# Antibody substitutions against an ArsR/SmtB family transcription factor

The target is an ArsR/SmtB family transcription factor from unclassified Paraflavitalea, possibly a single domain of it.

Target sequence: MRRDVYQAIADPTRRQIIALLSQQTLSLNGVAEHFSVSRPAISRHIKILRQCGLIRIRQQGRERYCEASLYPLQQVVDWAGQYNSNSADQVTPPSGFSPDLPLLLLLPES

Starting antibody Fv, numbered sequentially along each chain: VH: EVQLVESGGGLVKPGGSLKLSCAASGFPIYLSGTSWVRQSPEKRLEWVAEVFAGGSGTYYPDTLTGRFTISRDNAKNTLYLEMTSLRSEDTAMYYCASWTPGEDYWGQGTLVTVSA VL: DIVMTQSPSSLAVSVGEKVTMSCRSSQSLYYEEDDDNSLAWFQQKPGQSPKMLIYWGNKRLSGVPDRFTGSGSGTDFTLTISSVQAEDLAVYYCKQEGDDQTFGGGTKLEIK

Modelled complex:
Amino acid sequence: MRRDVYQAIADPTRRQIIALLSQQTLSLNGVAEHFSVSRPAISRHIKILRQCGLIRIRQQGRERYCEASLYPLQQVVDWAGQYNSNSADQVTPPSGFSPDLPLLLLLPES
Amino acid sequence: EVQLVESGGGLVKPGGSLKLSCAASGFPIYLSGTSWVRQSPEKRLEWVAEVFAGGSGTYYPDTLTGRFTISRDNAKNTLYLEMTSLRSEDTAMYYCASWTPGEDYWGQGTLVTVSA
Amino acid sequence: DIVMTQSPSSLAVSVGEKVTMSCRSSQSLYYEEDDDNSLAWFQQKPGQSPKMLIYWGNKRLSGVPDRFTGSGSGTDFTLTISSVQAEDLAVYYCKQEGDDQTFGGGTKLEIK
């Protein structure tokens, strides 16, 4: 079963991991170096994010790398967007987490 | 509704080049990893290229020695595969594909035929 | 490269019968960090594109009927169709993502 995206992004550390990986691809150790929580806690966060599809993991050589895969956030954008009566009053995305994600998700190109 | 539509296939002589396109609608292709997969006339499936979400990495199987280049244009929501130095063994149906846990998307494919 | 071997190459059964097909990898696809297997099953009906049925060894995609079950771990994986329907006529492929991506050779299912 796919894990619920809303539950996955409720945790502030997981949102910070998403923001980090939206800017770069990192190994699990590389992700852990950005946080003060334990390495097992980072591993659990990564697993939760992977299970809802917000992160993919690929092996390259001897390392396994994490990258953001943010299409599952589209359902969150769509849910929030139903409260926007016109695109002129768009929901402002959280600053500093995904530089291009909120614009493209809120204003689908035709 | 998510759609992926490939184009650019055709008949080409050995040593020639082609550039395939995959136009996506219903989702921004930069949000997920997208890839090209080919199917030979013998029905064997082979992954040939992938670009990560965000576009920071492109990946190919070791057996495709630099003849193929995957790229995308986020403004046009389109994935590309540029193929050079084509050989008869590159004859295949070429699909673009993307998936997340619980969902997958494939185009209908575009046929590339390499023959003299 | 991880080699994927599927068996049998083809089989024919009657509607309502149980079908089991095998996929074997040359290396373990179980990854402890993920706590699952990097193995997917695909169905390709005649004239259509492939369609993923199962991911991570045993997870069904949305809309995939309950009669399709993925099982196995490590190097040995099985796709089972508990009661075959006429629309299940297809070639079935497994794919690994543990090191690059490679597909098995396929199992062709025919309906008598």
């Amino acid at each position: 079963m796919r894990r619920d995206v809303y539950q996955a992004i409720a945790d502030p550390t997981r949102r910070q991991i998403i923001a980090l990986l939206s800017q770069q691809t990192l190994s699990l150790n590389g992700v852990a170096e950005h946080f003060s929580v334990s390495r097992p806690a980072i591993s659990r966060h990564i697993k939760i994010l992977r299970q809802c599809g917000l992160i993919r993991i690929r092996q390259q050589g001897r390392e396994r790398y994490c990258e953001a895969s943010l299409y599952p956030l589209q359902q969150v954008v769509d849910w929030a967007g139903q409260y926007n009566s016109n695109s002129a009053d768009q929901v402002t995305p959280p600053s500093g987490f995904s530089p291009d994600l909120p614009l493209l998700l809120l204003l689908p190109e035709s | 509704e998510v759609q992926l539509v490939e184009s650019g296939g055709g008949l080409v002589k050995p040593g020639g080049s082609l550039k395939l396109s995959c136009a996506a609608s219903g989702f921004p292709i930069y949000l997920s990893g997208t890839s090209w997969v080919r199917q030979s006339p013998e029905k064997r499936l082979e992954w040939v290229a992938e670009v990560f979400a965000g576009g920071s990495g492109t990946y190919y199987p070791d057996t495709l020695t630099g003849r193929f280049t995957i790229s995308r244009d986020n403004a046009k929501n389109t994935l590309y595969l540029e193929m050079t130095s084509l050989r008869s063994e590159d004859t295949a149906m070429y699909y673009c594909a993307s998936w997340t846990p619980g969902e997958d998307y494939w185009g209908q494919g575009t046929l590339v035929t390499v023959s003299a | 490269d991880i080699v994927m071997t599927q068996s049998p190459s083809s089989l024919a059964v009657s509607v309502g019968e149980k079908v089991t097909m095998s996929c074997r990898s040359s290396q373990s696809l179980y990854y402890e960090e993920d706590d699952d297997n990097s193995l997917a099953w695909f169905q390709q009906k005649p004239g259509q594109s492939p369609k993923m049925l199962i991911y991570w060894g045993n997870k069904r995609l949305s809309g995939v009927p309950d009669r399709f079950t993925g099982s196995g771990s490590g190097t040995d994986f099985t796709l089972t169709i508990s009661s075959v329907q006429a629309e299940d006529l297809a070639v079935y492929y497994c794919k690994q993502e543990g090191d690059d991506q490679t597909f098995g050779g396929g199992t062709k299912l025919e309906i008598k």

All structures and binding effects described here came from computation rather than measurement.

## Round 1: heavy Ser32Gln and Gly54Ile, light Asp36Tyr

Heavy Ser32Gln and Gly54Ile with light Asp36Tyr raised predicted affinity. Heavy Gln32 in CDR-H1 packed on target Tyr71, which serine had only grazed, and heavy Ile54 in CDR-H2 reached target Ser22 and Leu70. In CDR-L1, light Tyr36 replaced a salt bridge to target Arg50 with packing and hydrogen-bonded to target Arg64. Added packing plausibly helped, though no substitution could be credited alone. This variant became the parent sequence.

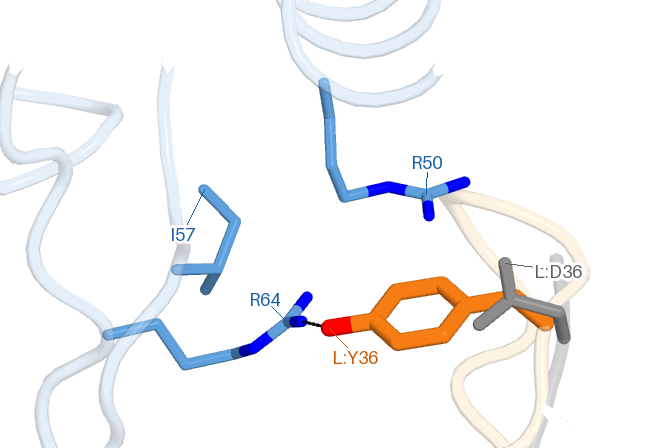
Light Asp36Tyr with target Arg50, Ile57 and Arg64, showing the old side chain in gray, the new in orange and target residues in blue. Throughout, dashed lines are the polar contacts of just the one model drawn; a bond that most other predictions lack is treated as absent in the text.

## Round 2: light Asp34Trp

Light Asp34Trp ranked higher and was carried forward. The aspartate had lain against target Lys47 and Arg50, forming a salt bridge with the latter. Tryptophan packed on both, reached target Leu28, Ile46 and Ile57, and hydrogen-bonded to target Ser43. Covering this hydrophobic patch among the basic residues apparently outweighed the lost charge pair.

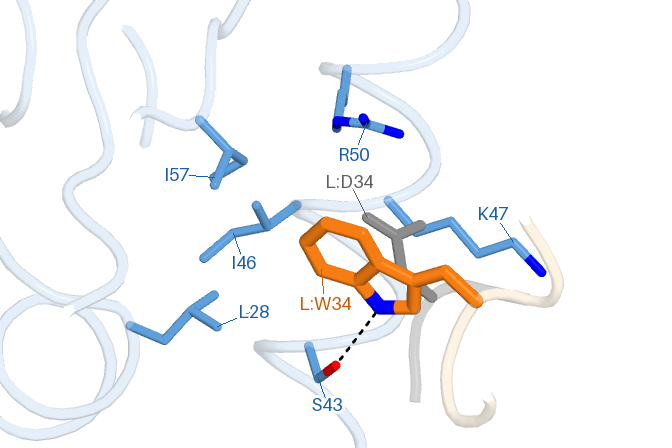
Light Asp34Trp with target Leu28, Ser43, Ile46, Lys47, Arg50 and Ile57.

## Round 3: heavy Trp99Leu and Tyr105Arg

Predicted affinity fell with heavy Trp99Leu and Tyr105Arg, both in CDR-H3. Heavy Arg105 gained packing on target Tyr71, but heavy Pro101 lost its packing on target Arg2 and Gly53. Heavy position 99 only brushed target Arg56 either way, so the cost may have come from a reshaped loop.

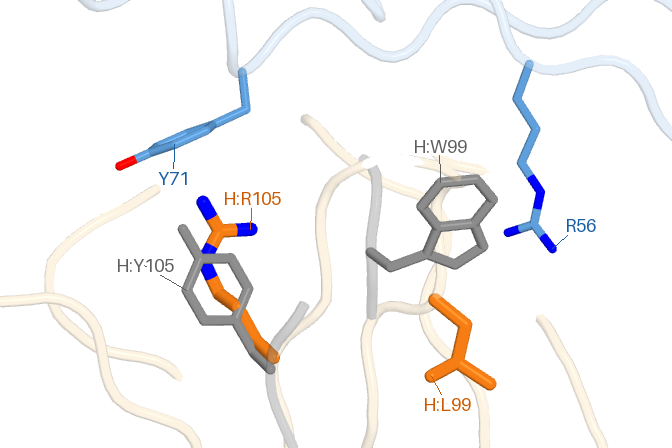
Heavy Tyr105Arg and Trp99Leu with target Arg56 and Tyr71.

## Round 4: heavy Pro28Trp and Pro101Val, light Asp99Ser

Heavy Pro28Trp and Pro101Val with light Asp99Ser ranked about level with the parent sequence, which was retained. The pose shifted, and heavy Trp28 found new packing on target Pro94 and Phe97. Heavy Val101 still packed on target Arg2 and Gly53 but lacked proline's backbone hydrogen bond to that arginine. Light Ser99 merely skimmed target Gln59.

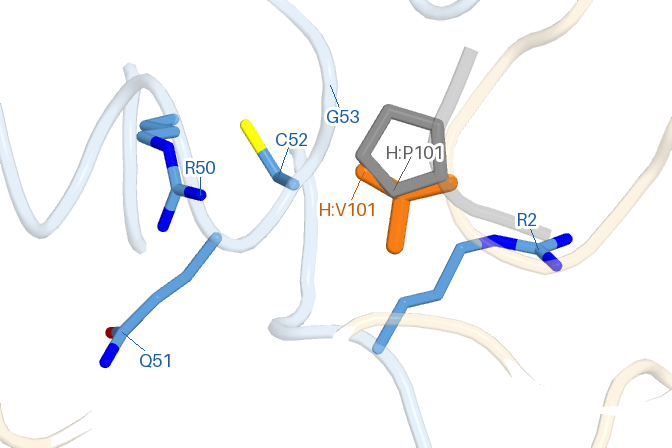
Heavy Pro101Val with target Arg2, Arg50, Gln51, Cys52 and Gly53.

## Round 5: heavy Phe52Ile and Tyr59Gly, light Lys59Val

Heavy Phe52Ile and Tyr59Gly with light Lys59Val left predicted affinity essentially unchanged and were not kept. Both CDR-H2 positions lost packing on target Arg58, while heavy Ile52 still met target Glu67. Light position 59 remained peripheral. Aromatic cover of this target arginine therefore seemed dispensable.

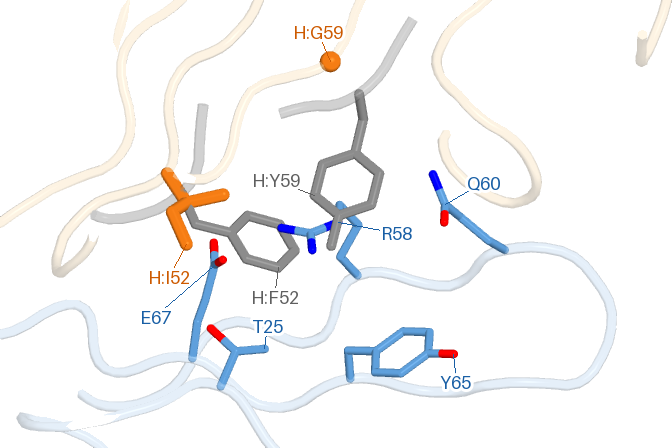
Heavy Phe52Ile and Tyr59Gly with target Thr25, Arg58, Gln60, Tyr65 and Glu67.

## Round 6: heavy Gly33Thr, light Tyr36Arg

Heavy Gly33Thr with light Tyr36Arg ranked far worse, and the complex could not be modelled reliably. Light Tyr36 had packed on and hydrogen-bonded to target Arg50, which might repel an arginine. Threonine may also have crowded the site where heavy Gly33 grazed target Arg56.

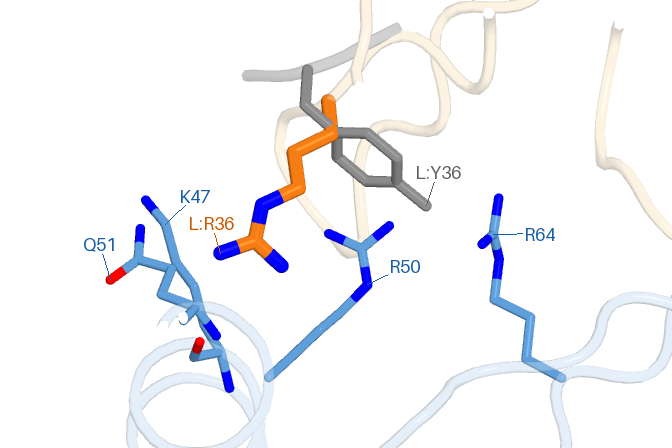
Light Tyr36Arg, laid onto the parent's pose, with target Lys47, Arg50, Gln51 and Arg64.

## Round 7: heavy Pro101Gln, light Tyr31Asn and Trp34Asp

Heavy Pro101Gln with light Tyr31Asn and Trp34Asp was expected to be a much weaker binder, with no dependable pose. Polar side chains replaced light Trp34 on the hydrophobic patch, light Tyr31 on target Arg64 and heavy Pro101 on target Arg2 and Gly53. The combined loss of packing was a likely cause.

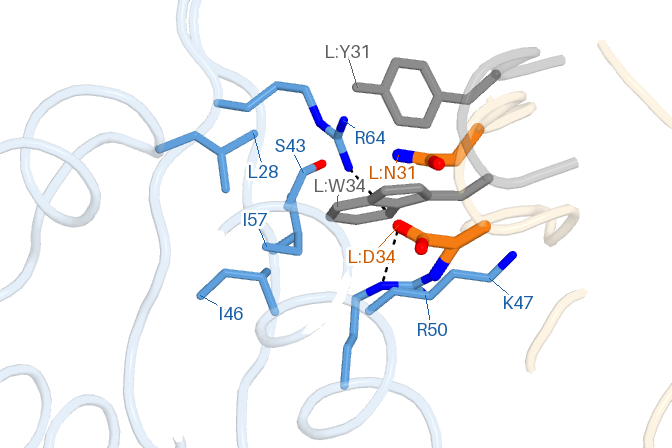
Light Trp34Asp and Tyr31Asn with target Leu28, Ser43, Ile46, Lys47, Arg50, Ile57 and Arg64.

## Round 8: heavy Gly33Asn and Glu103Gln

With heavy Gly33Asn and Glu103Gln, predicted affinity fell steeply and the binding mode became uncertain. Both original residues had made only glancing contacts, which did not explain the drop. Heavy position 33 may have had little room for a side chain.

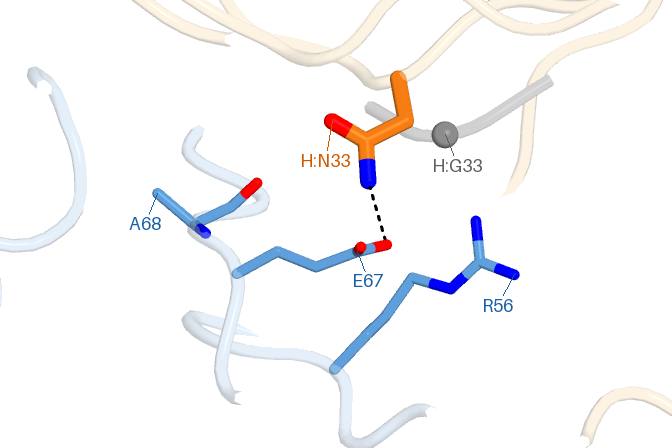
Heavy Gly33Asn with target Arg56, Glu67 and Ala68.

## Round 9: heavy Tyr30Trp

Heavy Tyr30Trp ranked much the same and was not adopted. Neither ring made steady contact with the target, so the larger one had little to offer at this CDR-H1 position.

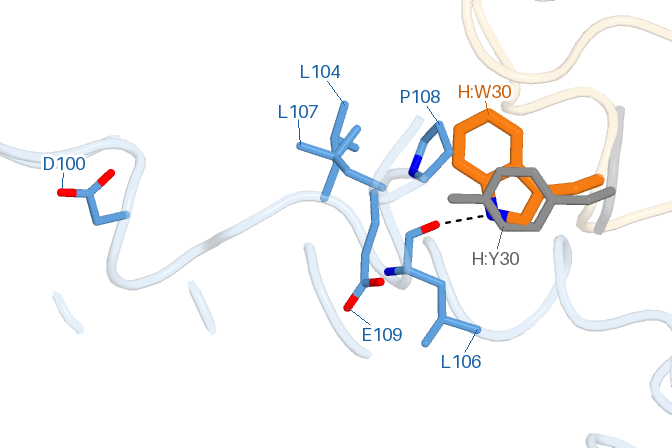
Heavy Tyr30Trp with target Asp100, Leu104, Leu106, Leu107, Pro108 and Glu109.

## Round 10: light Tyr36Trp and Glu97Ser

Light Tyr36Trp and Glu97Ser together ranked far lower. Light Trp36 packed on target Arg50 without tyrosine's hydrogen bond, and light Trp34 lost its packing there. Light Ser97 in CDR-L3 gave up a faint contact with target Arg56. Competition between the tryptophans or the loss of negative charge near a basic surface could have contributed.

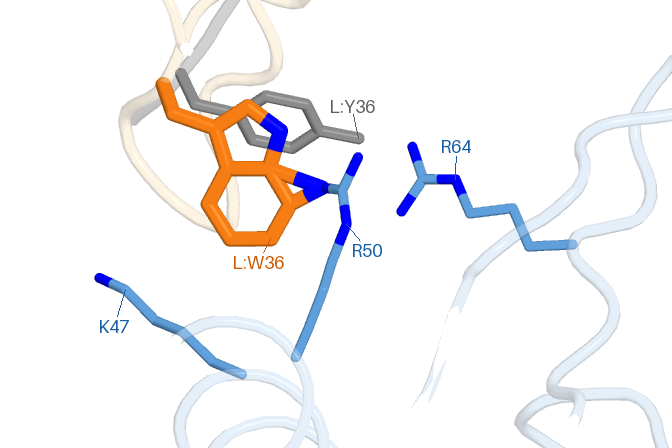
Light Tyr36Trp with target Lys47, Arg50 and Arg64.

## Round 11: heavy Gly33Ser and Phe52Met, light Tyr36Arg

Predicted affinity dropped sharply for heavy Gly33Ser and Phe52Met with light Tyr36Arg, and no convincing pose emerged. Heavy Phe52 had covered target Arg58 and Glu67, but its replacement had been tolerated in round 5. Suspicion fell more on the changes echoing round 6: a side chain at heavy position 33 and a positive charge facing target Arg50.

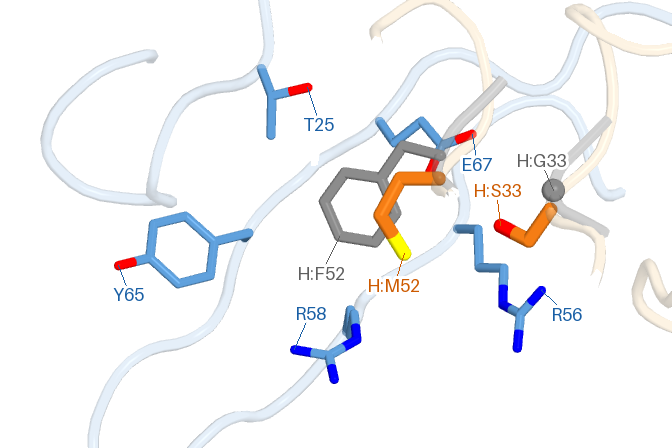
Heavy Phe52Met and Gly33Ser, laid onto the parent's pose, with target Thr25, Arg56, Arg58, Tyr65 and Glu67.

## Round 12: light Trp34Ile

Light Trp34Ile made no appreciable difference to predicted affinity, so tryptophan stayed. Isoleucine covered the same patch, packing on target Ser43 instead of hydrogen-bonding to it, while light Asp35 gained a salt bridge to target Lys47. The site appeared to need hydrophobic bulk more than an aromatic ring.

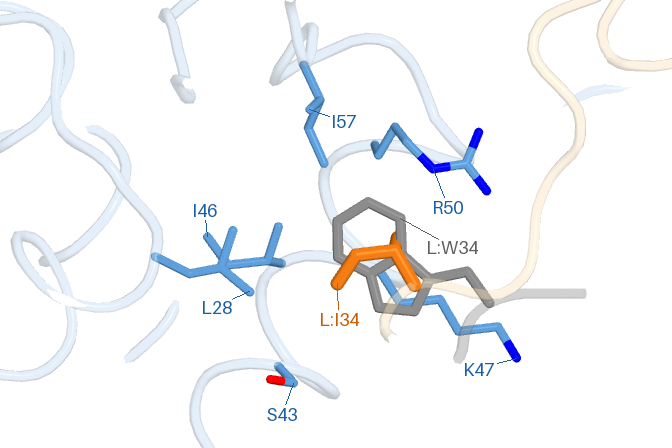
Light Trp34Ile with target Leu28, Ser43, Ile46, Lys47, Arg50 and Ile57.

## Round 13: heavy Leu31Pro and Ile54Thr, light Tyr55Asn

Heavy Leu31Pro and Ile54Thr with light Tyr55Asn ranked much worse and could not be placed with confidence. Heavy Leu31 had packed on target Leu70 and Tyr71 and shared a backbone hydrogen bond with the former, which proline, lacking an amide hydrogen, might disrupt. Heavy Ile54 had rested on target Ser22, while framework residue light Tyr55 hardly met the target.

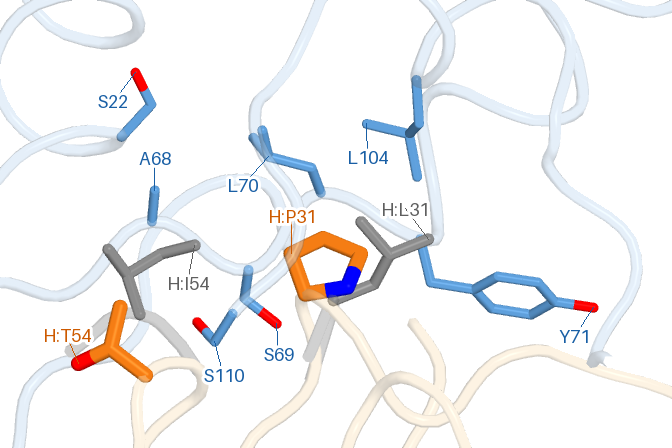
Heavy Leu31Pro and Ile54Thr, laid onto the parent's pose, with target Ser22, Ala68, Ser69, Leu70, Tyr71, Leu104 and Ser110.

## Round 14: heavy Tyr30Leu and Thr100Lys

A far weaker binder was expected from heavy Tyr30Leu and Thr100Lys, whose pose remained unresolved. Heavy Tyr30 had lacked steady contacts, and heavy Thr100 had only brushed target Arg2, Gly53 and Pro72. A long, positive lysine beside that arginine was one possible cause.

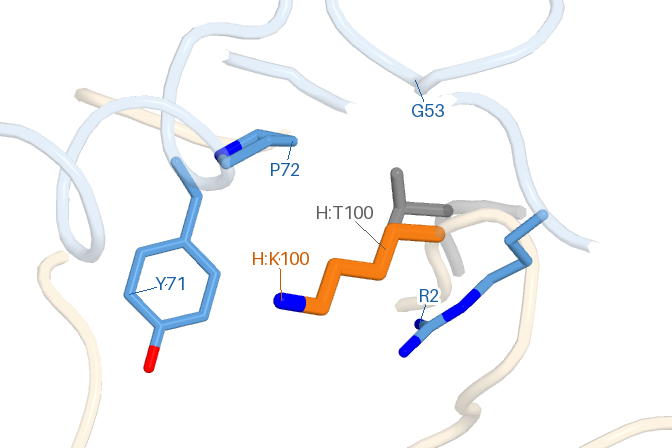
Heavy Thr100Lys with target Arg2, Gly53, Tyr71 and Pro72.

## Round 15: heavy Gly33Ala and Ala53Ser, light Trp34Asp

Heavy Gly33Ala and Ala53Ser with light Trp34Asp ranked lower. Light Asp34 formed salt bridges with target Arg50 and Arg64 but vacated the hydrophobic patch, a probable cost given round 2. Heavy Ala33 grazed target Arg56 as glycine had, and heavy Ser53 exchanged a backbone hydrogen bond to target Glu67 for a bond to the backbone of target Ala68.

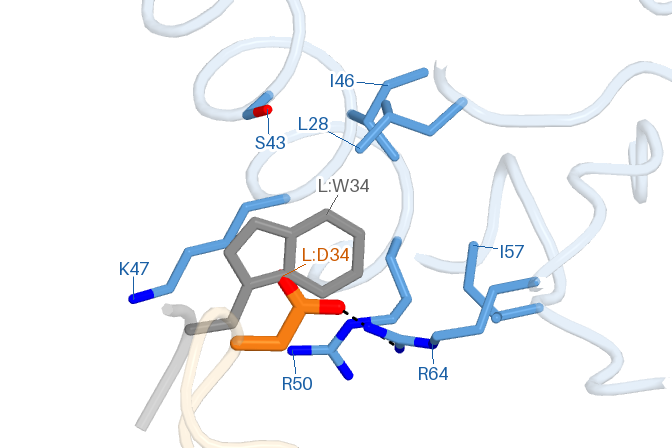
Light Trp34Asp with target Leu28, Ser43, Ile46, Lys47, Arg50, Ile57 and Arg64.

## Round 16: heavy Ala53His, light Tyr31Ala and Tyr36Gln

Predicted affinity fell a long way with heavy Ala53His and light Tyr31Ala and Tyr36Gln. Heavy His53 packed on target Leu70 but lost the bond to target Glu67. Light Ala31 scarcely reached target Arg64, and light Gln36 hydrogen-bonded to target Arg50 without packing on it. Removing the tyrosine rings from these arginines may have been costly.

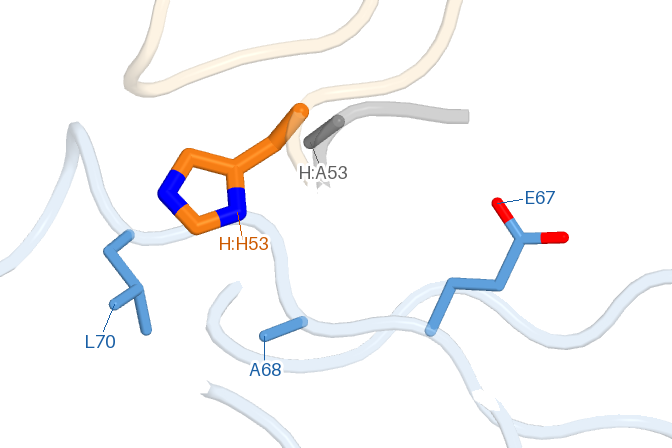
Heavy Ala53His with target Glu67, Ala68 and Leu70.

## Round 17: heavy Ala53Gly and Gly55Val

Heavy Ala53Gly and Gly55Val ranked better, giving a new parent sequence. In a shifted pose, heavy Val55 packed on target Gln23 and Gln24, where glycine had made no steady contact, and heavy Phe52 reached target Ser69. Heavy Gly53 lost the bond to target Glu67, and light Tyr36 its bond to target Arg50. Glycine's flexibility may have let CDR-H2 settle, but the substitutions were not tested separately.

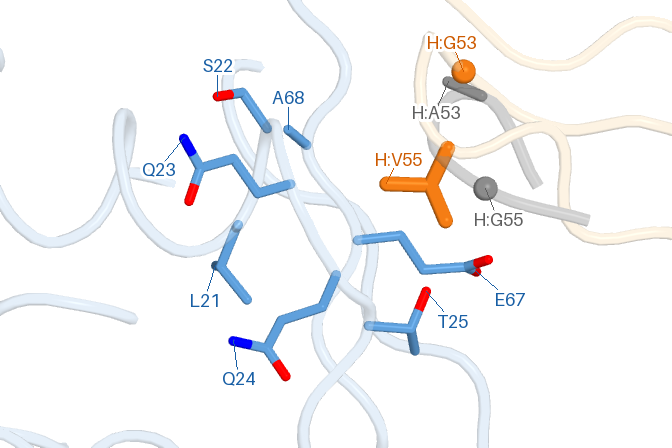
Heavy Gly55Val and Ala53Gly with target Leu21, Ser22, Gln23, Gln24, Thr25, Glu67 and Ala68.

## Round 18: light Glu97Met

Light Glu97Met lowered predicted affinity and was discarded. Neither side chain steadily touched the target, so contacts offered no explanation. As in round 10, a longer-range attraction to the basic surface may have been lost.

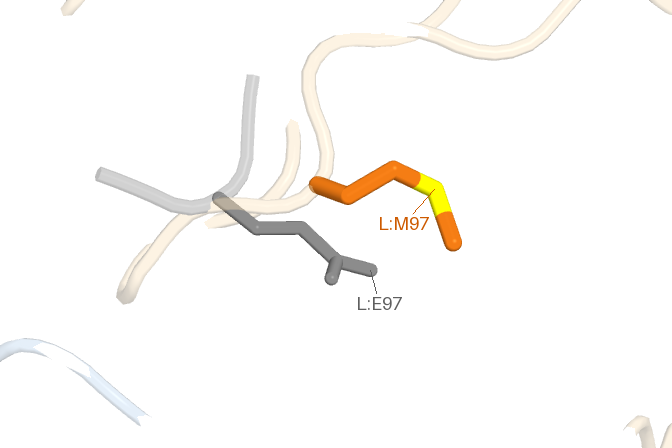
Light Glu97Met, with no target residue close enough to draw.

## The final design

The round 17 variant was the best overall and ranked far higher than the start, with a confidently predicted interface. It carried heavy Ser32Gln, Ala53Gly, Gly54Ile and Gly55Val, plus light Asp34Trp and Asp36Tyr.

Final sequence: VH: EVQLVESGGGLVKPGGSLKLSCAASGFPIYLQGTSWVRQSPEKRLEWVAEVFGIVSGTYYPDTLTGRFTISRDNAKNTLYLEMTSLRSEDTAMYYCASWTPGEDYWGQGTLVTVSA VL: DIVMTQSPSSLAVSVGEKVTMSCRSSQSLYYEEWDYNSLAWFQQKPGQSPKMLIYWGNKRLSGVPDRFTGSGSGTDFTLTISSVQAEDLAVYYCKQEGDDQTFGGGTKLEIK

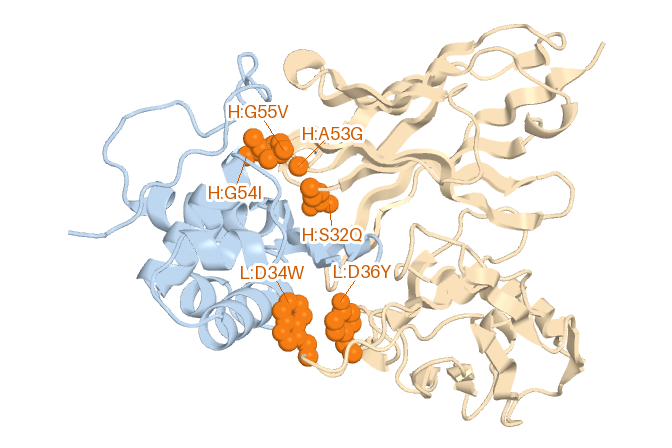
The final complex, with the target pale blue, the binder pale orange and side chains that differ from the start as orange spheres.

## What this target wants

In CDR-L1, the predictions favored tryptophan or isoleucine at light position 34, covering target Leu28, Ile46 and Ile57. Light Tyr31 and Tyr36 lay against target Arg64 and Arg50, with light Trp56 also on the latter. Acidic residues still had a place, with light Glu33 paired to target Arg39 and heavy Glu50 to target Arg56.

On the heavy chain, the favored arrangement surrounded target Tyr71 with heavy Phe27, Pro28, Leu31 and Gln32, and kept the backbone bonds from heavy Leu31 to target Leu70 and Tyr71. It also paired glycine at heavy position 53 with valine at heavy position 55, against target Gln23 and Gln24.

The predictions disfavored aspartate at light position 34 and the loss of light Glu97. Replacing heavy Gly33 or light Tyr36, putting proline at heavy position 31 and adding positive charge near target arginines also looked risky, although these were only tried alongside other substitutions.